# Fitting a helical minibinder to a DUF1214 protein

The chemical problem at this site was that greasy and charged groups lay side by side. Our target, a DUF1214 domain-containing protein from the Terrabacteria group, presented strands and loops where aromatic rings mingled with arginines. A binder had to cover the rings without leaving buried charges unpaired.

The target sequence: MSGGTETVNGWSQTVHVFDYNLDFFGPGTIDDPAWKIEDPRVRVGDRAVAAKAGLWGNHGYEAAYKMTFVDGDGAQLTGDHDYELTLSPPPPVDAFWSITMYDLPNFFMVANEIDRYSIGDRTPGIVSDADGGITIRLSRTQPGDAESAANWLPTPPGPFRPILRMYMPAAAALDGSYAPPPITRLARD

Our starting design, a minibinder of 92 residues: SSPMERVKDKRADLFLLIDDTLDVLGVFSMRLSGKNLAWVNRKIAKQKAYKRELMAILLSNDSDEVKEAKLDELHAIVKAEYAKIHAYLQSV

Modelled complex:
């Protein structure tokens, strides 16, 4: 979290993560001073090297994270309800992106019958739309239709907080101009 | 799928598993102290070492088939490590 309550569509401000120089203490990860790279000249150099190499040498990578506790109406996300998240167009990345499910209050990954902790553009078997986007079903039980079941990210029975991770994020992911759409609660029949 | 595409998929899976695990450890590092915090910090360091190994595999001159096999082995190790971390953190 960026230390404020500011959100867009329920999603936090971007947490910029460098796992750049593992030989120094304080690389940026989550909004924690021990993980942040404070020198802008170091951050600029790291991005240029990563972009040119396509991979980090003996350093980590560049990523941007966003997380949400609420649906599009501002209500707490909970496994008592089913939801959709439509990432169309897909998150602006040069490498890959994912949504990871975490329970509350302990923030553990959620054990489930299909061993799926996260879903993203490299997940085998996902169904993508024409622009490369994906509609993810966030539900405790498997959806009944094949397309939603392919894109299922299981929730815990109680409250949860997903994280969007964007690897090799484009400028829009970093400067705040990109926001994921809200997580939409589905009606029950 | 080609070996090259499988390597890219497995690269993504492994980065995600390591980062997913680091998020869990990060949350608990804010809650814990003493021996439990020291344990968590050692696991954080180990996850970072796995990331360095991942990068070494990807940047090697090995064939894509050899890279794929090495990524599979590392993934199994990281997955088993998360199970240990989860079990420990449930006890604290």
């Amino acid at each position: 979290m960026s230390g404020g309550t500011e959100t867009v569509n329920g999603w936090s401000q971007t947490v910029h993560v460098f796992d750049y120089n593992l030989d120094f203490f304080g690389p940026g990860t989550i909004d924690d001073p021990a993980w942040k790279i404070e020198d802008p000249r170091v951050r600029v150099g790291d991005r240029a090297v990563a972009a040119k190499a396509g991979l980090w040498g003996n350093h980590g990578y560049e990523a941007a994270y966003k997380m949400t506790f609420v649906d599009g109406d501002g209500a707490q996300l909970t496994g008592d309800h089913d939801y959709e998240l439509t990432l169309s167009p897909p998150p602006p990345v040069d490498a890959f992106w994912s949504i990871t499910m975490y329970d509350l209050p302990n923030f553990f990954m959620v054990a489930n019958e299909i061993d799926r902790y996260s879903i993203g553009d490299r997940t085998p078997g996902i169904v993508s739309d024409a622009d490369g986007g994906i509609t993810i079903r966030l539900s405790r039980t498997q959806p009944g239709d094949a397309e939603s079941a392919a894109n299922w990210l299981p929730t815990p029975p109680g409250p949860f907080r997903p994280i969007l991770r964007m690897y090799m994020p484009a400028a829009a992911a970093l400067d705040g101009s990109y926001a994921p759409p809200p997580i939409t609660r589905l009606a029950r029949d | 799928s080609s070996p090259m595409e499988r390597v890219k998929d497995k690269r993504a899976d492994l980065f995600l598993l390591i980062d997913d695990t680091l998020d869990v450890l990060g949350v608990f590092s804010m809650r814990l102290s003493g021996k439990n915090l020291a344990w968590v910090n050692r696991k954080i360091a180990k996850q970072k070492a796995y990331k360095r190994e991942l990068m070494a595999i990807l940047l090697s001159n090995d064939s894509d088939e050899v890279k794929e096999a090495k990524l599979d082995e590392l993934h199994a190790i990281v997955k088993a490590e998360y199970a240990k971390i989860h079990a420990y953190l449930q006890s604290v």

Helix 1 made most of the contacts, supported by helices 2 and 3. Each variant was made from, and compared with, the best design so far, which I'll call the working design. All structures and binding outcomes here were computed predictions, not measurements.

## D9W and L59S

Let's begin with D9W in helix 1 and L59S in helix 2, which together ranked far lower. Binder Asp9 had formed a salt bridge with target Arg122, and Leu59 had rested on target Leu55. The variant could not be placed reliably, so I can only suspect that losing charge pairing or hydrophobic cover mattered.

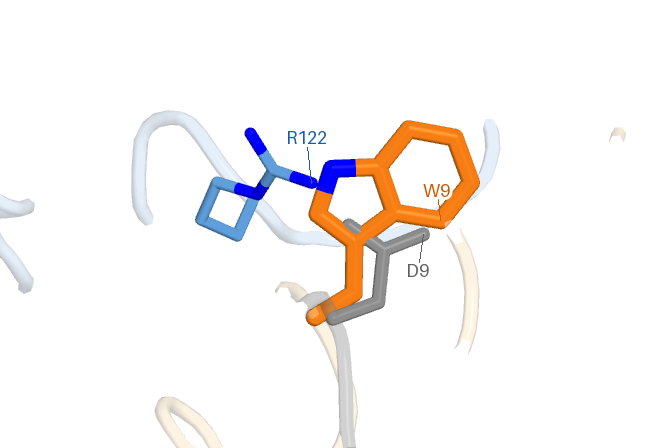
D9W near target Arg122, with the variant overlaid on the earlier pose (old side chain gray, new orange, target residues blue). Each close-up shows one of several predicted models, with close polar atoms joined by dashes; a bond that most other predictions lack is treated as absent in the text.

## R11N and D20F

R11N with D20F, both in helix 1, was predicted to be deleterious. Position 11 only grazed target Phe96 either way. Binder Asp20 had hydrogen-bonded to target Thr100 and Tyr102 and paired with Arg165. Phenylalanine instead packed against Tyr102, Phe108 and Met109, perhaps a poor exchange for those polar bonds.

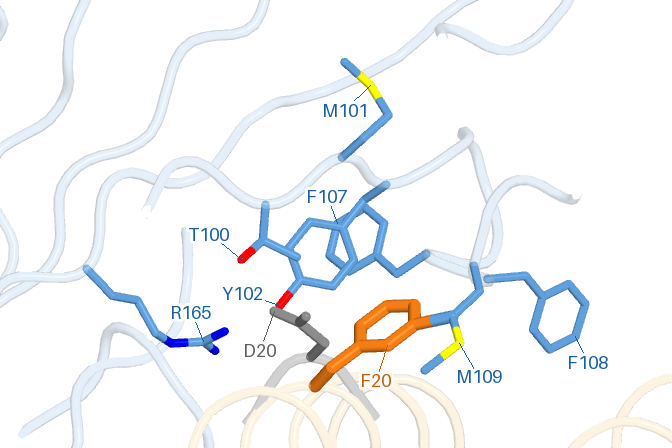
D20F among target Thr100, Tyr102, Phe108, Met109 and Arg165.

## E5D

With E5D, early in helix 1, the modelled interaction got weaker. Binder Glu5 had formed a salt bridge with target Arg122, which aspartate scarcely reached. Notice that the charge was unchanged, so length apparently mattered.

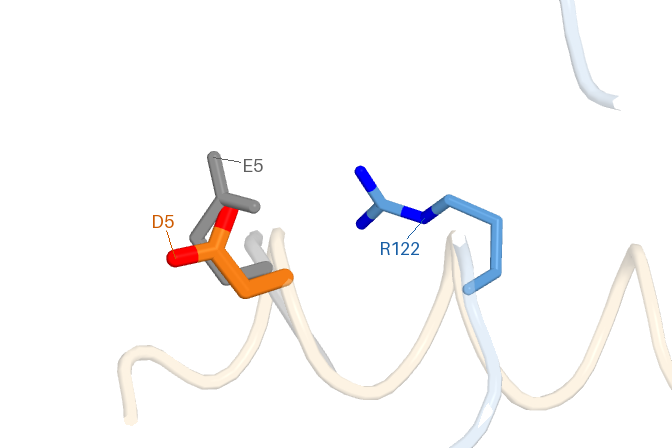
E5D beside target Arg122.

## D20H and H86L

D20H, paired with H86L in helix 3, was inferior by the score. Binder His20 hydrogen-bonded to target Tyr102 and the Met109 backbone, but the pose shifted, and salt bridges to target Arg165 and Arg161 disappeared. Leu86 kept the binder's contact with target Phe108. Either edit could have contributed.

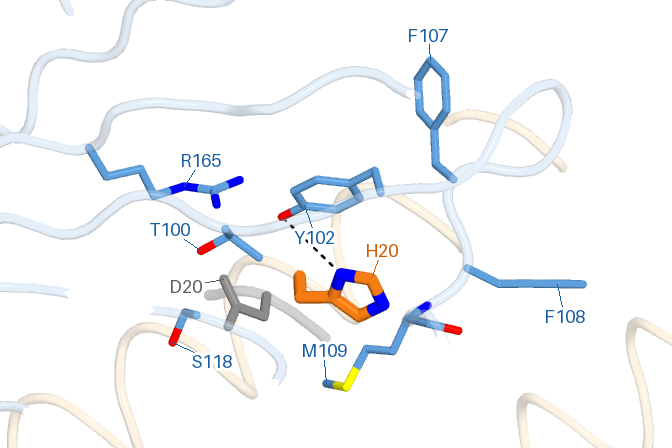
D20H among target Tyr102, Phe108, Met109 and Arg165.

## D20G

D20G ranked far higher and became the working design. Glycine gave up aspartate's side-chain bonds and only brushed target Tyr102, Met109 and Arg165, while binder Arg11 gained a hydrogen bond to target Tyr61 and packing against Phe96.

Why would less be more? My inference is that this spot was cramped, or that stripping water from aspartate cost more than its bonds repaid. Crowding would also fit the phenylalanine and histidine variants.

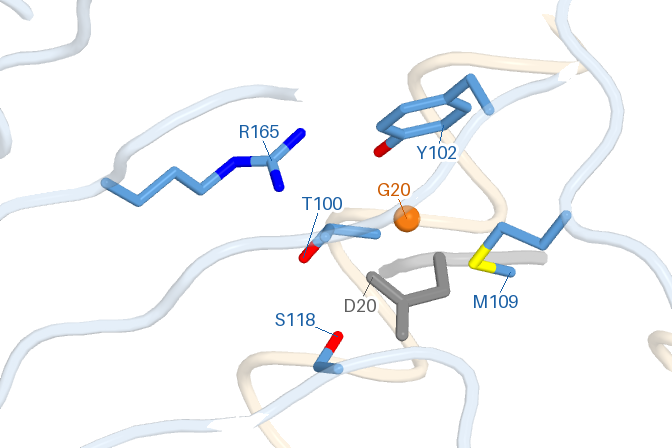
D20G near target Thr100, Tyr102, Met109 and Arg165.

## K51H

K51H, in helix 2, was predicted to be neutral. Binder Lys51 had no consistent partner in the working design. Histidine leaned on target Tyr61, but the pose moved and binder Arg11 lost its hydrogen bond to that tyrosine, possibly an even trade. Lysine stayed.

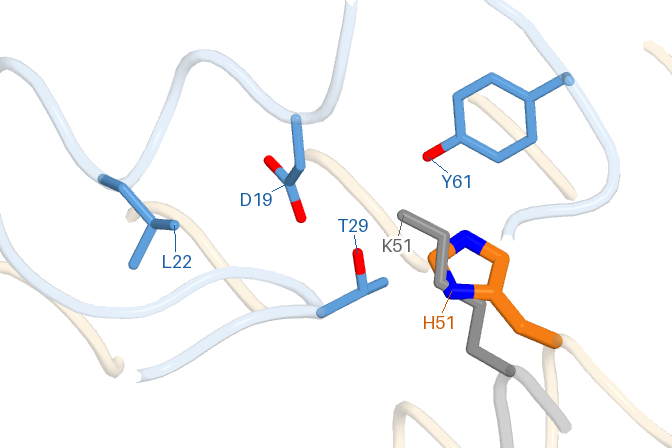
K51H near target Asp19 and Tyr61.

## L17R and L22G

Two helix 1 edits, L17R and L22G, were predicted to be severely damaging together. Binder Leu17 had packed against target Tyr117, whereas binder Leu22 had no lasting target contact. No trustworthy pose emerged. A charge replacing hydrophobic packing, or a glycine loosening the helix, could explain it.

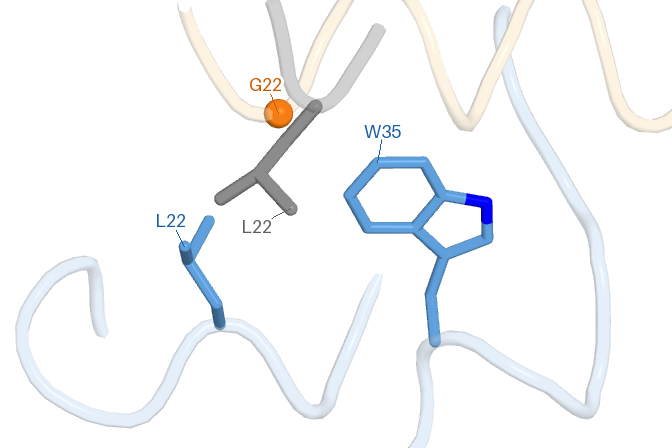
Binder edit L22G, overlaid on the earlier pose, with the target's Leu22 and Trp35.

## D19F

D19F, in helix 1, made the modelled interaction much weaker. Binder Asp19 had hydrogen-bonded to target Tyr167. Phenylalanine's ring could not replace that bond and merely skimmed target Tyr65 and Tyr167. The binder also shifted, losing contacts through Glu5 and Arg11, so the small polar side chain probably helped seat the helix.

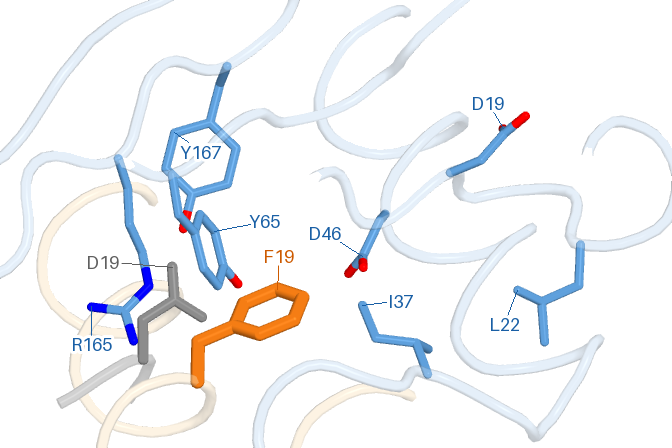
Binder edit D19F near target Tyr65, Arg165 and Tyr167.

## E5L and R11Y

The variant combining E5L and R11Y ranked lower. Leucine lost glutamate's salt bridge and backbone hydrogen bond with target Arg122. Binder residue 11 left target Tyr61 and Phe96 for Asn58, and in the shifted pose binder Phe15 lost both rings too. Either set of losses might have been responsible.

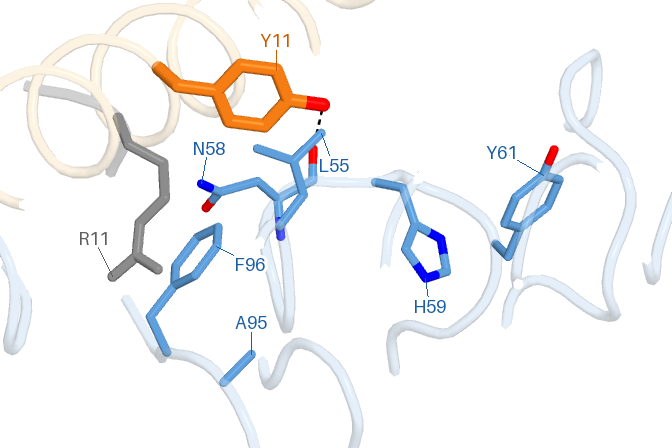
R11Y among target Asn58, Tyr61 and Phe96.

## K51H and L59K

K51H returned alongside L59K, and this helix 2 pair was predicted to be tolerated, without gain. Neither original residue held a steady contact. Binder His51 again met target Tyr61 as Arg11 lost its bond there, and Lys59 hardly reached target Trp56. The working design stood.

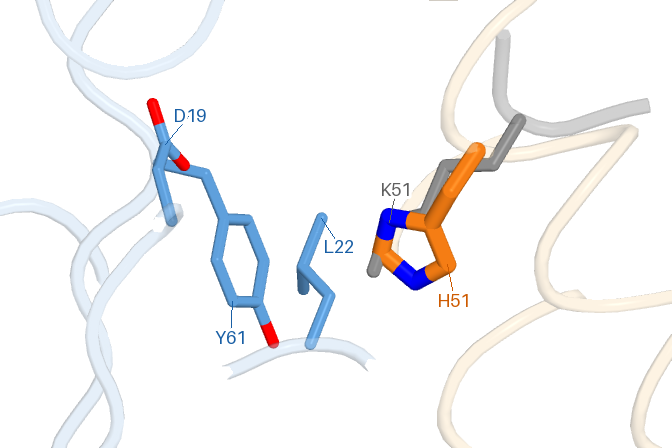
K51H with target Asp19, Leu22 and Tyr61.

## A12M and L89F

A12M in helix 1 with L89F in helix 3 was far inferior by the score. Both positions kept their target partners: Phe96 and Arg122 for residue 12, Phe108 for residue 89. Yet the binder moved, and Glu5 and Arg11 lost contacts. Added bulk at either position may have displaced it.

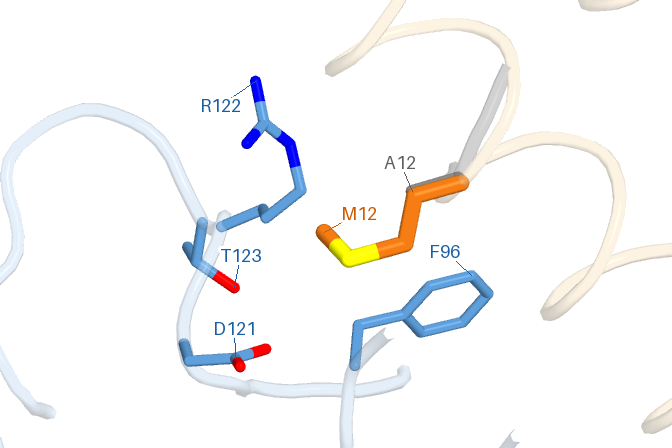
A12M near target Phe96 and Arg122, with the old binder overlaid on the new pose.

## F28W and L59K

F28W in helix 1, together with L59K, was predicted to be beneficial, and both edits entered the working design. Binder Phe28 had packed against target Asn106 and Phe108. Tryptophan, whose ring carries a donor that phenylalanine lacks, kept that packing and added a hydrogen bond to the Asn106 backbone. As the pose adjusted, the binder's Gly20 backbone bonded to target Tyr102. Position 59 had no regular partner before or after, making tryptophan the likelier contributor, though it was never tried alone.

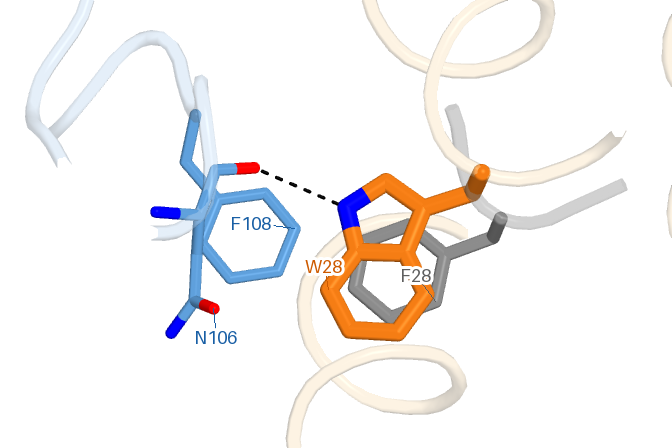
F28W beside target Asn106 and Phe108.

## K48N

K48N, in helix 2, left the ranking essentially unchanged and was not kept. Binder Lys48 had lacked a stable partner, while asparagine hydrogen-bonded to target Asp23 in a shifted pose. Perhaps that bond merely replaced one to water.

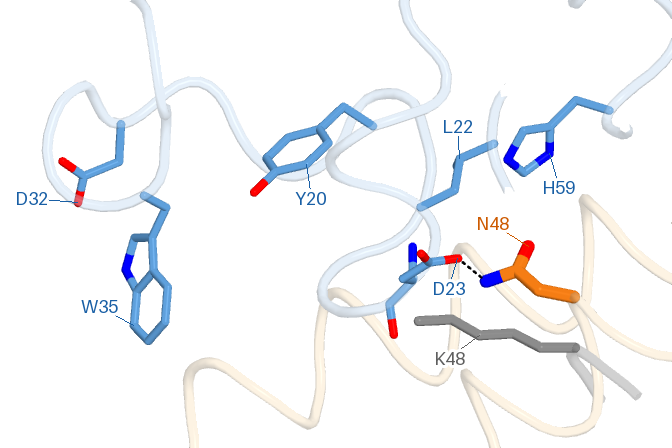
K48N near target Asp23 and Trp35.

## D9A and D23N

With D9A and D23N, helix 1 lost two charges and the modelled interaction weakened. Binder Asp9 had paired with target Arg122, and binder Asp23 with target Arg161. Both bridges vanished, as did Glu5's. In the altered pose, Asn23 found target Leu55 and Trp56, apparently too little compensation.

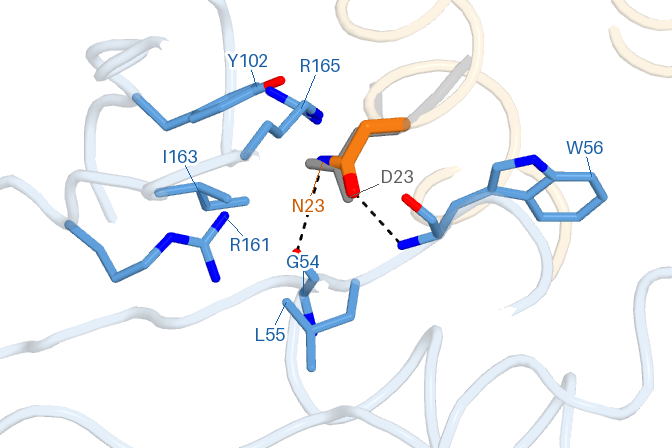
D23N near target Leu55, Trp56, Tyr102 and Arg161, with the old binder overlaid on the new pose.

## Y82Q

Y82Q, in helix 3, was predicted to be damaging. Binder Tyr82 had hydrogen-bonded to the target's Met109 backbone and packed against Met109 and Tyr117. Glutamine kept only the Met109 packing, and binder Leu17 lost Tyr117 too. Both ring and hydroxyl seemed useful here.

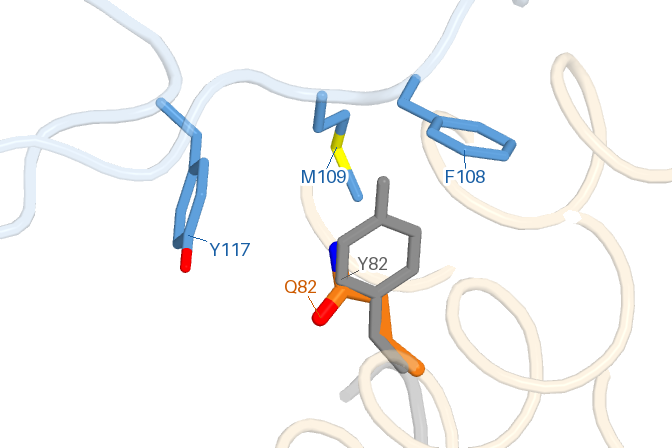
Y82Q near target Phe108, Met109 and Tyr117.

## H86K

H86K, in helix 3, ranked about level with the working design, so histidine stayed. Both side chains lay against target Phe108, lysine presumably through its hydrocarbon stem. Binder Arg31 lost a hydrogen bond to target Asn106 at no evident cost.

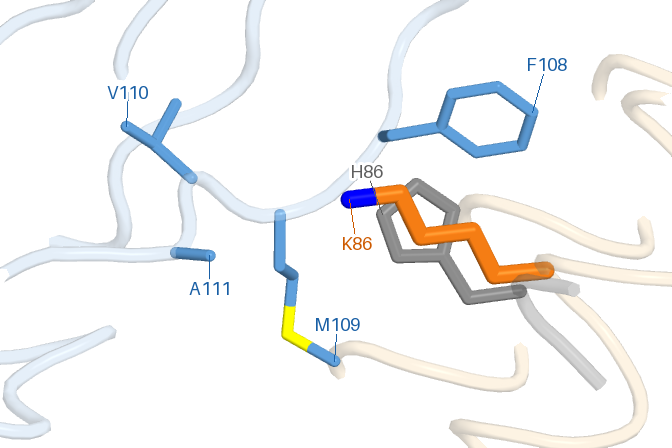
H86K beside target Phe108 and Met109.

## The design with D20G, F28W and L59K

The best design overall carried these three edits, ranked far above the start, and had a confidently predicted interface.

Its sequence: SSPMERVKDKRADLFLLIDGTLDVLGVWSMRLSGKNLAWVNRKIAKQKAYKRELMAILKSNDSDEVKEAKLDELHAIVKAEYAKIHAYLQSV

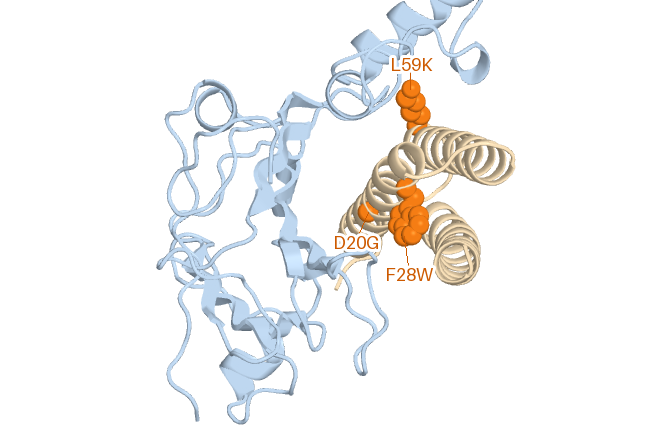
The final complex, with the target pale blue, the binder pale orange and side chains differing from the start as orange spheres.

So what did this target want? The predictions favored an interface carried by helix 1, with acids at binder positions 5, 9 and 23 facing target Arg122 and Arg161, glutamate's reach at 5, and aspartate at 19 bonding to target Tyr167. Between them, binder Phe15, Leu16 and Leu17 covered target aromatic rings. Glycine was preferred at 20, and probably tryptophan at 28 against the target loop holding Asn106 and Phe108. On helix 3, tyrosine was favored at 82, while position 86 and helix 2 positions 48 and 51 allowed some freedom.

The predictions argued against bulk at 19 and 20 and, from paired edits only, against neutralizing the arginine-facing acids, enlarging 12 and 89, or replacing Leu17 and Leu22 with arginine and glycine. Above all, they seemed to favor leaving room at position 20, even at the price of a salt bridge.